# Side-chain replacements in a minibinder against a phage protein

A surface crowded with lysine and arginine poses an awkward chemical problem. These side chains are long, mobile and comfortable in water, so a binder must compensate for any water it strips from them. The target here, a phage protein from Gammaproteobacteria (possibly a single domain of it), presented such a surface, interrupted by a phenylalanine and a few smaller nonpolar residues.

Target sequence: MTSILSSLKVIARPKIEPKPPIIGKRLRLIEKLDEQLAIAQAMLDGQPFEAYRDKKVTDPETGEKKVVRKRKAVRPWYFDDKEHYFFEIRVGFKAMEIDKGKTAIDVGDKTQLPVVINAIIKAVEAGELDQQIIQSKPEKPSKPKEPKKTA

The starting design was a helical minibinder of 86 residues: GPSEEEFRRILELLRRKARRFRREYIRREGLSPDQIEVFDEILRRASEYRVRGFGMSFDDAKSEQNLDWFFNDVRDEADQYFEENR

Co-folded model of the target and the binder:
Amino acid sequence: MTSILSSLKVIARPKIEPKPPIIGKRLRLIEKLDEQLAIAQAMLDGQPFEAYRDKKVTDPETGEKKVVRKRKAVRPWYFDDKEHYFFEIRVGFKAMEIDKGKTAIDVGDKTQLPVVINAIIKAVEAGELDQQIIQSKPEKPSKPKEPKKTA
Amino acid sequence: GPSEEEFRRILELLRRKARRFRREYIRREGLSPDQIEVFDEILRRASEYRVRGFGMSFDDAKSEQNLDWFFNDVRDEADQYFEENR
Repeated sequence: MTSILSSLKVIARPKIEPKPPIIGKRLRLIEKLDEQLAIAQAMLDGQPFEAYRDKKVTDPETGEKKVVRKRKAVRPWYFDDKEHYFFEIRVGFKAMEIDKGKTAIDVGDKTQLPVVINAIIKAVEAGELDQQIIQSKPEKPSKPKEPKKTA
Repeated sequence: GPSEEEFRRILELLRRKARRFRREYIRREGLSPDQIEVFDEILRRASEYRVRGFGMSFDDAKSEQNLDWFFNDVRDEADQYFEENR
């Protein structure tokens, strides 16, 4: 007589790895690139660019939590020399070195900015910039220090 | 290129310009003393890079627009760090 469990595939607990950290880093860069695409499109349309961040705050008098929308000053990553445009990918506070000593992408006419930014987004999605993302990120700040002992 | 003394003077100006931004971020986020230490390191690294790596000038450090851009970048980095390290 075969036990019911004999019909089941009983195994040791498999090791399931968490998502690689690079996936989250790609998604965050893509989010920033989407923002840069919007900035470039607004410039091409002759419109001001407005960006906001949502922030949860607690009213000090009532204790009520609410979401406040604040304008954020987003720096365009593109720049020009006499209307010849360039684009630099920024990670944290630095321009990404796409190749050694090379941070800039030659865009040309401003109408090419959306084309270039979309191409970069696709390259990030495909993992083509993973090493550059890893090499460009600033070192994480130290966790709060343990008390120092001098003796 | 700029001298080490020039970098230090620009960094000091940027630190002074950042005092209100720092105070407001700490208050609004309710940072603990340990979190304040982390935030101050983020701000320090950002300042070092913008001045030494990017070449921020005295005029850049006085520009309201450049300061707003800089503070937004610091805020984004700090927000990401604290969100990720809960």

All structures and outcomes below came from a structural model and are plausible predictions that no experiment has checked. Each mutant was made from, and compared with, the best design up to that point, called the parent sequence.

## R45->D

The replacement R45->D, in the binder's second helix, was predicted to be harmless. R45 had hydrogen bonded to the backbone of target E139 and K140 and rested against E139 and P141. The aspartate found no lasting partner, the binder shifted, and its I42 lost touch with target P141. Those contacts appeared dispensable, but with nothing gained, the parent sequence stayed.

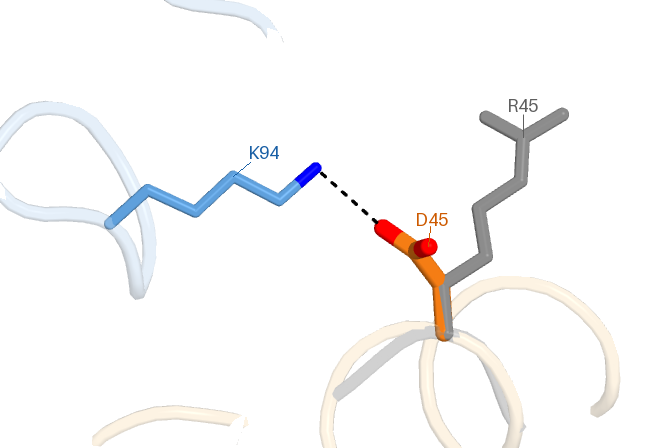
R45->D near target K94, with the old binder laid onto the new pose; the old side chain is gray, the new one orange and target residues blue. Only one of the repeated predictions is pictured each time, with dashes for its possible hydrogen bonds; some don't hold up in repeat predictions, and the text doesn't count them.

## D76->N

In the fourth helix, D76->N ranked worse and was dropped. D76 had formed a salt bridge with target K32 and a backbone hydrogen bond to target R28, whereas the mutant could not be placed reliably on the target. Asparagine is nearly the same shape as aspartate but neutral, which suggested that the negative charge mattered here.

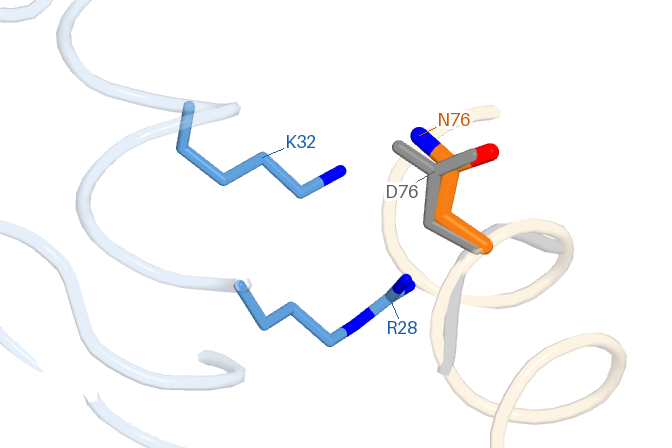
D76->N beside target R28 and K32, with the mutant laid onto the earlier design's pose.

## R45->D/A46->V

The double mutant R45->D/A46->V outperformed the start in silico and became the parent sequence. D45 gave up the arginine's hydrogen bonds and only grazed target F93, while V46 sat against that ring as the alanine had. Binder R50 also came near the like-charged target R90.

Since R45->D alone had made no difference, the gain probably came from the valine, at least in the company of D45. Its branched side chain offers an aromatic ring more nonpolar surface than alanine's methyl group does.

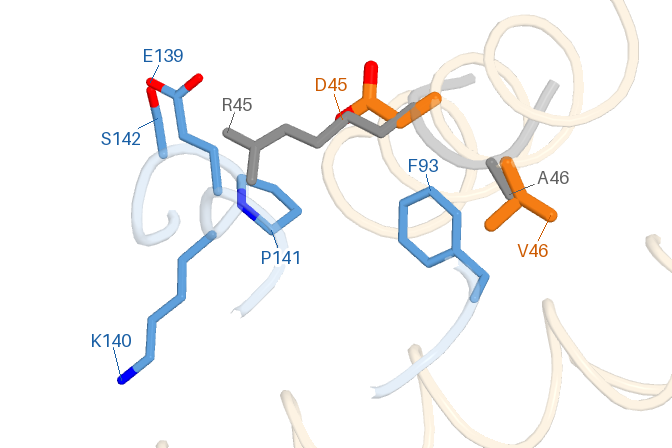
R45->D/A46->V with target F93 and the stretch from E139 to S142.

## R75->P/D76->R

R75->P/D76->R was far inferior by the score and was discarded. In the parent sequence, binder R75 had lain against target R53, and D76 had paired with target K32. The mutant had no dependable binding geometry. Proline could have disrupted the fourth helix, and the new arginine could have repelled target K32, but the two effects could not be separated.

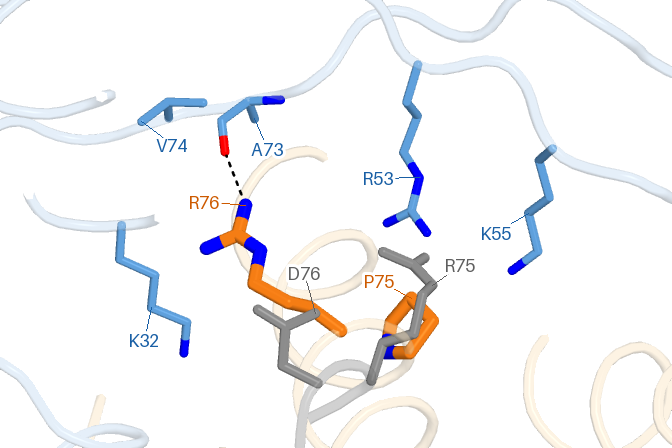
R75->P/D76->R with target K32, R53, K55, A73 and V74.

## D73->L

Also in the fourth helix, D73->L underperformed badly in silico and was not kept. D73 had touched target F93 while forming a salt bridge with target R90. Leucine might seem a natural neighbour for phenylalanine, yet the model found no convincing arrangement for this complex. A larger, purely nonpolar side chain was apparently no substitute for the small carboxylate.

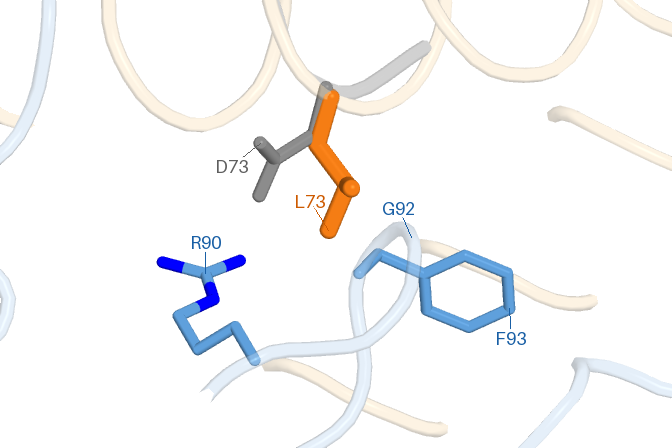
D73->L near target R90, G92 and F93, with the mutant laid onto the earlier design's pose.

## N72->E

N72->E ranked better and was carried forward. From the fourth helix, N72 had contacted target A73 and hydrogen bonded to its backbone. Glutamate gave up that bond but stayed against A73, added contact with target K72 and formed a salt bridge with target R53. Its extra length and negative charge likely let it engage an arginine that the shorter amide had left unpaired.

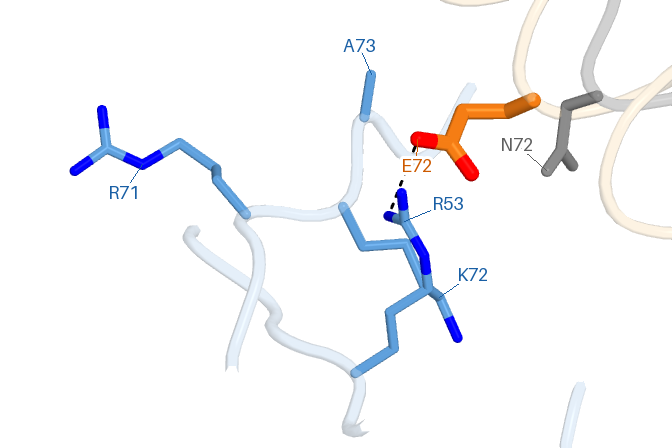
N72->E with target R53, R71, K72 and A73.

## F54->D

In the second helix, F54->D was superior by the score and joined the parent sequence. The phenylalanine had leaned on target R90 and A95, whereas aspartate formed salt bridges with target R75 and R90. The binder shifted, and its D73 lost its own bridge to R90. This arginine-rich patch seemed to reward an opposite charge more than a bulky ring.

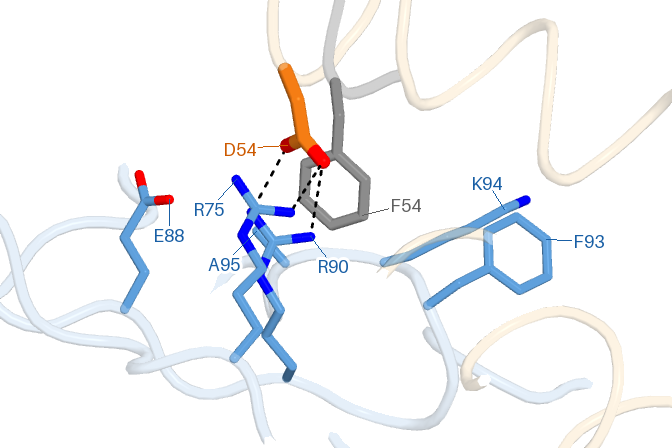
F54->D among target R75, E88, R90, F93, K94 and A95.

## E41->V

E41->V left the ranking essentially unchanged and was not retained. E41, in the second helix, had lacked a stable partner, while valine settled against target P141 and S142. Binder V38 and I42 also reached P141, and binder E37 paired with target K143. This stretch of the target, rich in proline and lysine, may be too flexible for added contacts to count for much.

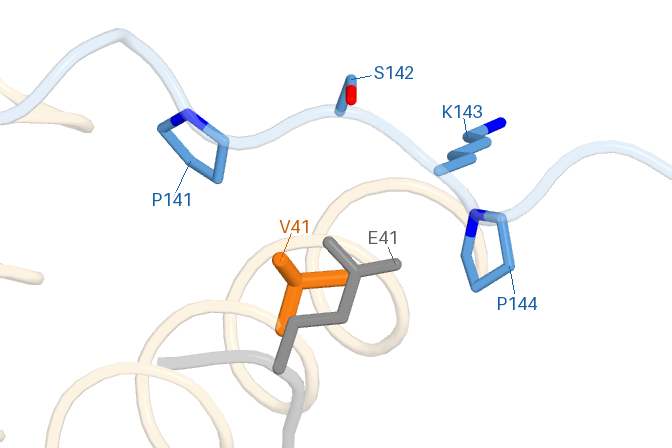
E41->V alongside target P141, S142, K143 and P144.

## D68->E

The conservative replacement D68->E was predicted to be neutral, so the parent sequence stood. D68, in the fourth helix, had only brushed target A73, and the longer glutamate made similarly glancing contact with target R71 and A73. Elsewhere, binder Y81 met target P141. Lengthening the acid produced no salt bridge, consistent with a position at the margin of the interface.

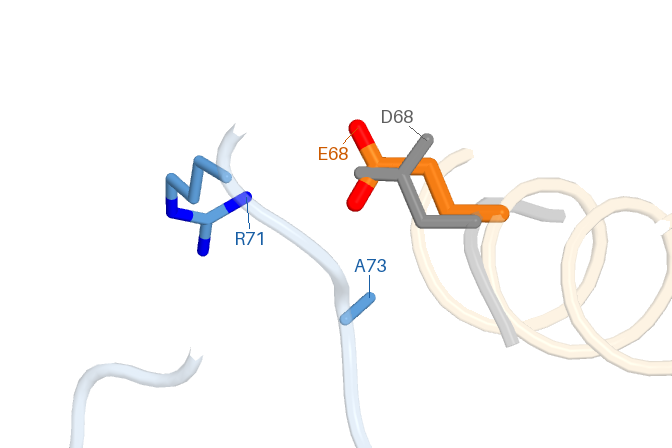
D68->E near target R71 and A73.

## R75->K/Q80->D

Together, the fourth-helix replacements R75->K/Q80->D were predicted to be harmful, and neither was kept. Lysine preserved the contact with target R53, but its positive charge now lay near target K55 as well. Q80 had hydrogen bonded to target K137, whereas D80 scarcely reached target R28, and the binder moved. Added repulsion, the lost hydrogen bond or both could have been responsible.

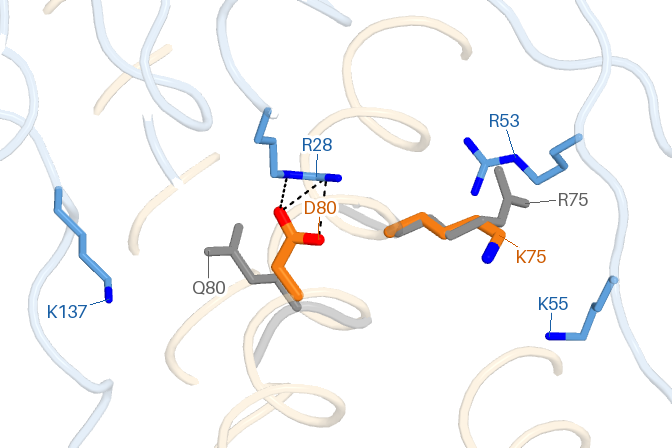
R75->K/Q80->D with target R28, R53, K55 and K137.

## W69->D

W69->D ranked far worse and was set aside. The tryptophan had extended from the fourth helix across target A73, R75 and P76, and with aspartate the binder's placement became uncertain. Although an acid might have complemented that arginine, it could not reproduce the broad, flat face of an indole. This target loop probably needed the ring's coverage.

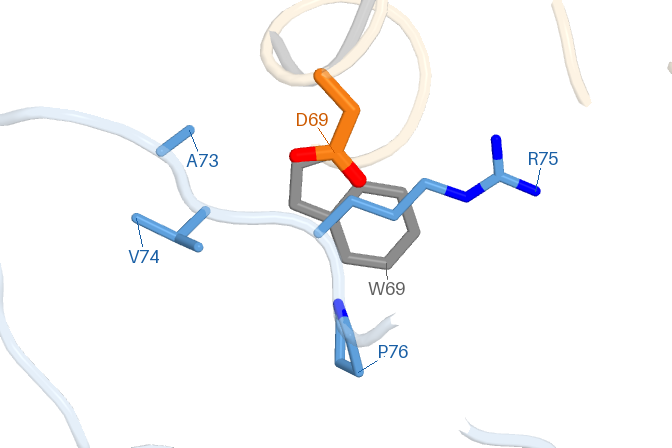
W69->D at target A73, V74, R75 and P76, with the mutant laid onto the earlier design's pose.

## D73->N

By the score, D73->N was far inferior to the parent sequence, which kept its aspartate. D73 still lay against target F93, but the asparagine mutant yielded no trustworthy complex. Together with the leucine result, this pointed to a need for the carboxylate itself. The contacts did not explain why, since the salt bridge from D73 to target R90 had already gone.

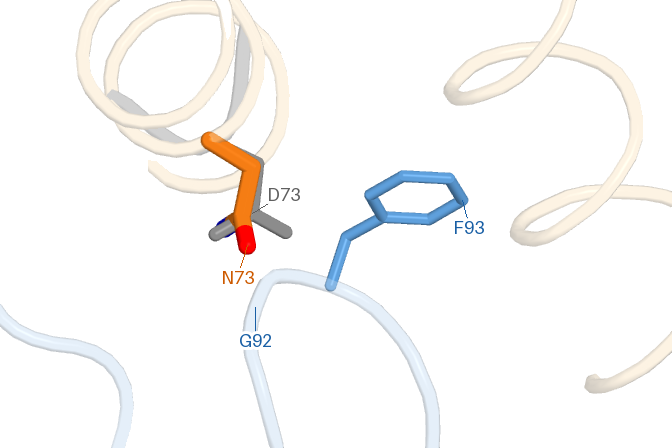
D73->N beside target G92 and F93, with the mutant laid onto the earlier design's pose.

## Y81->E

Y81->E performed on a par with the parent sequence in silico and was not adopted. The tyrosine, late in the fourth helix, had rested on target K140, while glutamate made no persistent contact. The salt bridge between binder E84 and target R28 also disappeared. Neither interaction seemed to contribute much, and the extra negative charge brought no evident benefit.

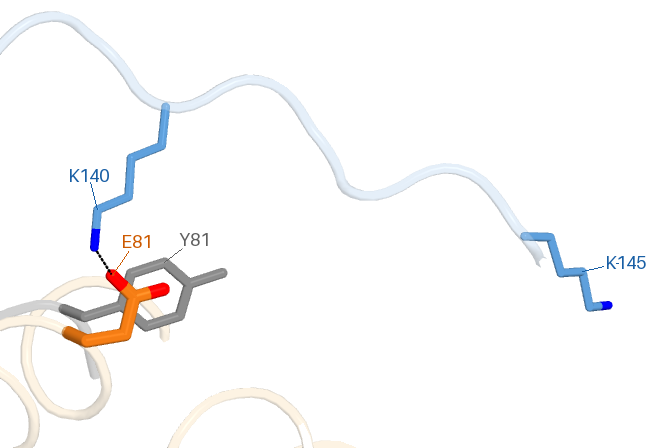
Y81->E with target K140 and K145.

## D54->E

D54->E was predicted to be harmless but no improvement, and aspartate stayed. Glutamate maintained the salt bridges with target R75 and R90, while binder V38, E41 and I42 gained contact with target P141. Charge appeared to matter more than length at position 54, perhaps because the flexible arginines could adjust to either acid.

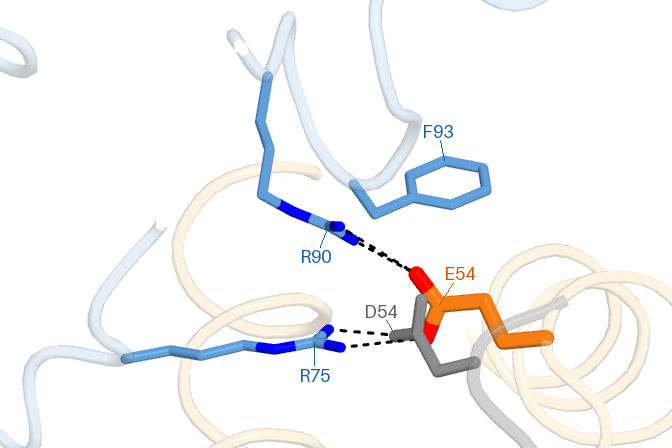
D54->E with target R75, R90 and F93.

## R75->L

The mutant R75->L ranked level with the parent sequence and did not displace it. Leucine lay against target R53 without the arginine's like charge. Binder D76 gained a salt bridge to R53, E72 a hydrogen bond to the backbone of target A73, and V38 a contact with target P144. Meanwhile, binder R28 and E29 lost their hold on target K55. The changes may have cancelled out, or each may have been minor.

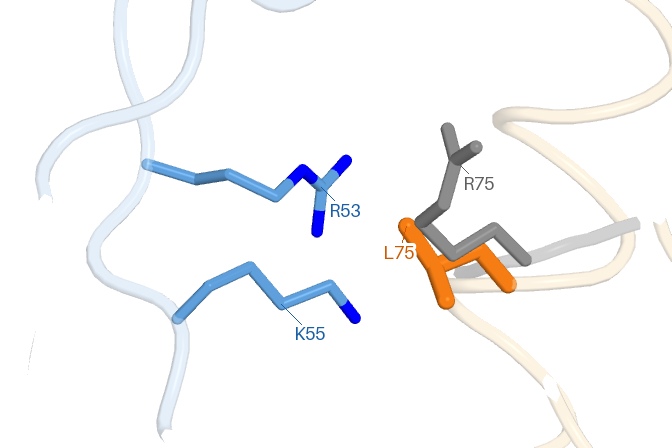
Binder R75->L beside target R53 and K55.

## Y49->R

In the second helix, Y49->R was predicted to be very harmful and was rejected. Y49 had nestled against target F93 and K94 and hydrogen bonded to the backbone of target A95. With arginine, the model could not settle on a binding mode. The replacement removed the ring and its hydroxyl while adding positive charge to a basic neighbourhood, any of which could have hurt.

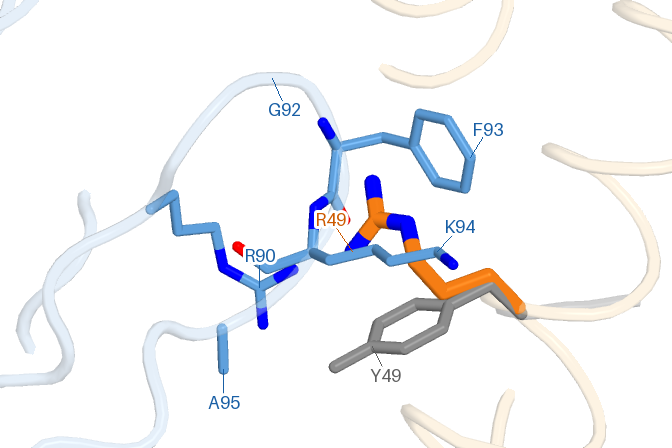
Y49->R near target R90, F93, K94 and A95, with the mutant laid onto the earlier design's pose.

## Y49->F

Y49->F underperformed by a wide margin in silico, so tyrosine remained. Phenylalanine still contacted target F93 and K94, but the hydrogen bond to target A95 was gone and the binder shifted. Because the two side chains differ only by a hydroxyl, this mutant isolated that group. Its bond to the target backbone likely fixed the binder's position in a way that ring contact alone could not.

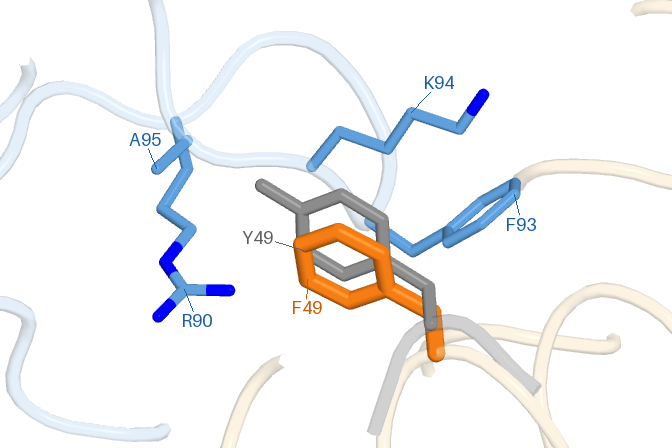
Y49->F with target R90, F93, K94 and A95.

## Q35->E

Q35->E made no appreciable difference to the ranking and was left behind. Neither side chain engaged the target consistently from this spot early in the second helix, although the binder shifted and its E41 touched target P141. The added charge presumably lay too far from a partner to help.

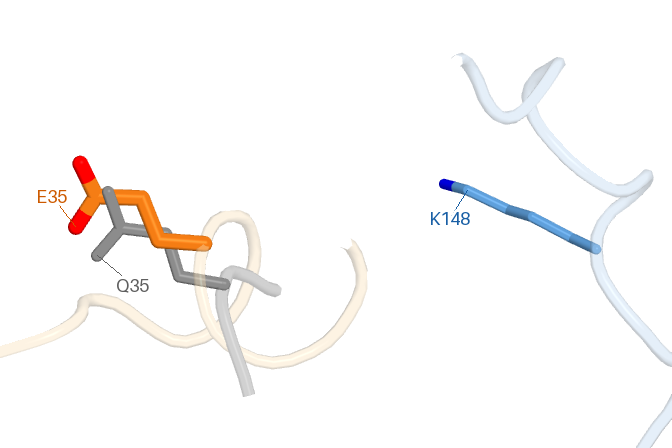
Q35->E shown with target K148.

## R86->L

At the binder's C-terminus, R86->L was predicted to be neutral, and the parent sequence was retained. Neither arginine nor leucine held a contact with the target from this loop position. Removing a positive charge outside the interface seemed to matter little, even against so basic a target.

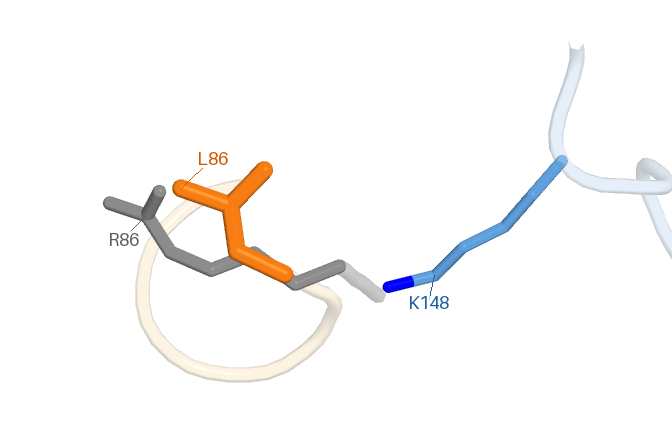
R86->L shown with target K148.

## The resulting design and the target's preferences

The best design overall carried R45->D/A46->V/F54->D/N72->E. It ranked far better than the start, and its interface was predicted with confidence.

Final sequence: GPSEEEFRRILELLRRKARRFRREYIRREGLSPDQIEVFDEILRDVSEYRVRGDGMSFDDAKSEQNLDWFFEDVRDEADQYFEENR

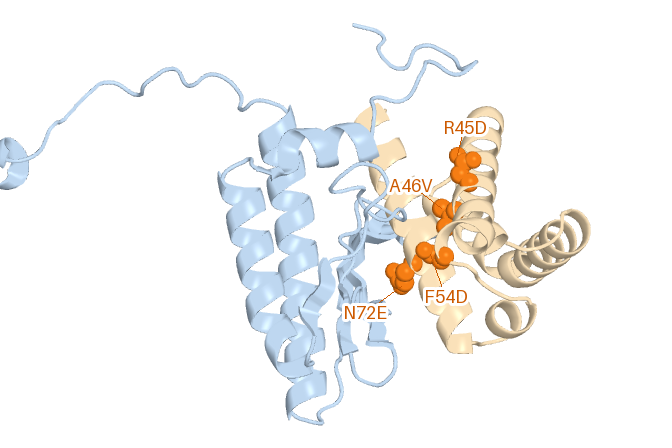
The whole final complex, with the target pale blue, the binder pale orange and the side chains that differ from the start as orange spheres.

The predictions favored close packing from the binder's second and fourth helices, supported by well-placed acids. Around target F93, they preferred valine to alanine at binder position 46, tyrosine with its hydroxyl at 49, and aspartate at 73. Binder W69 supplied a broad ring for the target loop from A73 to P76.

Acids were favored where they met particular basic residues: aspartate or glutamate at binder position 54 for target R75 and R90, glutamate at 72 for target R53, and aspartate at 76 for target K32. Acids without a partner, as at binder positions 35, 45 and 81, brought no predicted gain on their own, and neither did extra contact around target P141.

The predictions argued against removing the charge of binder D73 or D76, trading W69 for a small acid, or giving up the hydroxyl of Y49. The pairs R75->P/D76->R and R75->K/Q80->D were also disfavored. The edges of the modelled interface tolerated considerable change, but at its centre even a near-identical side chain could be a poor substitute.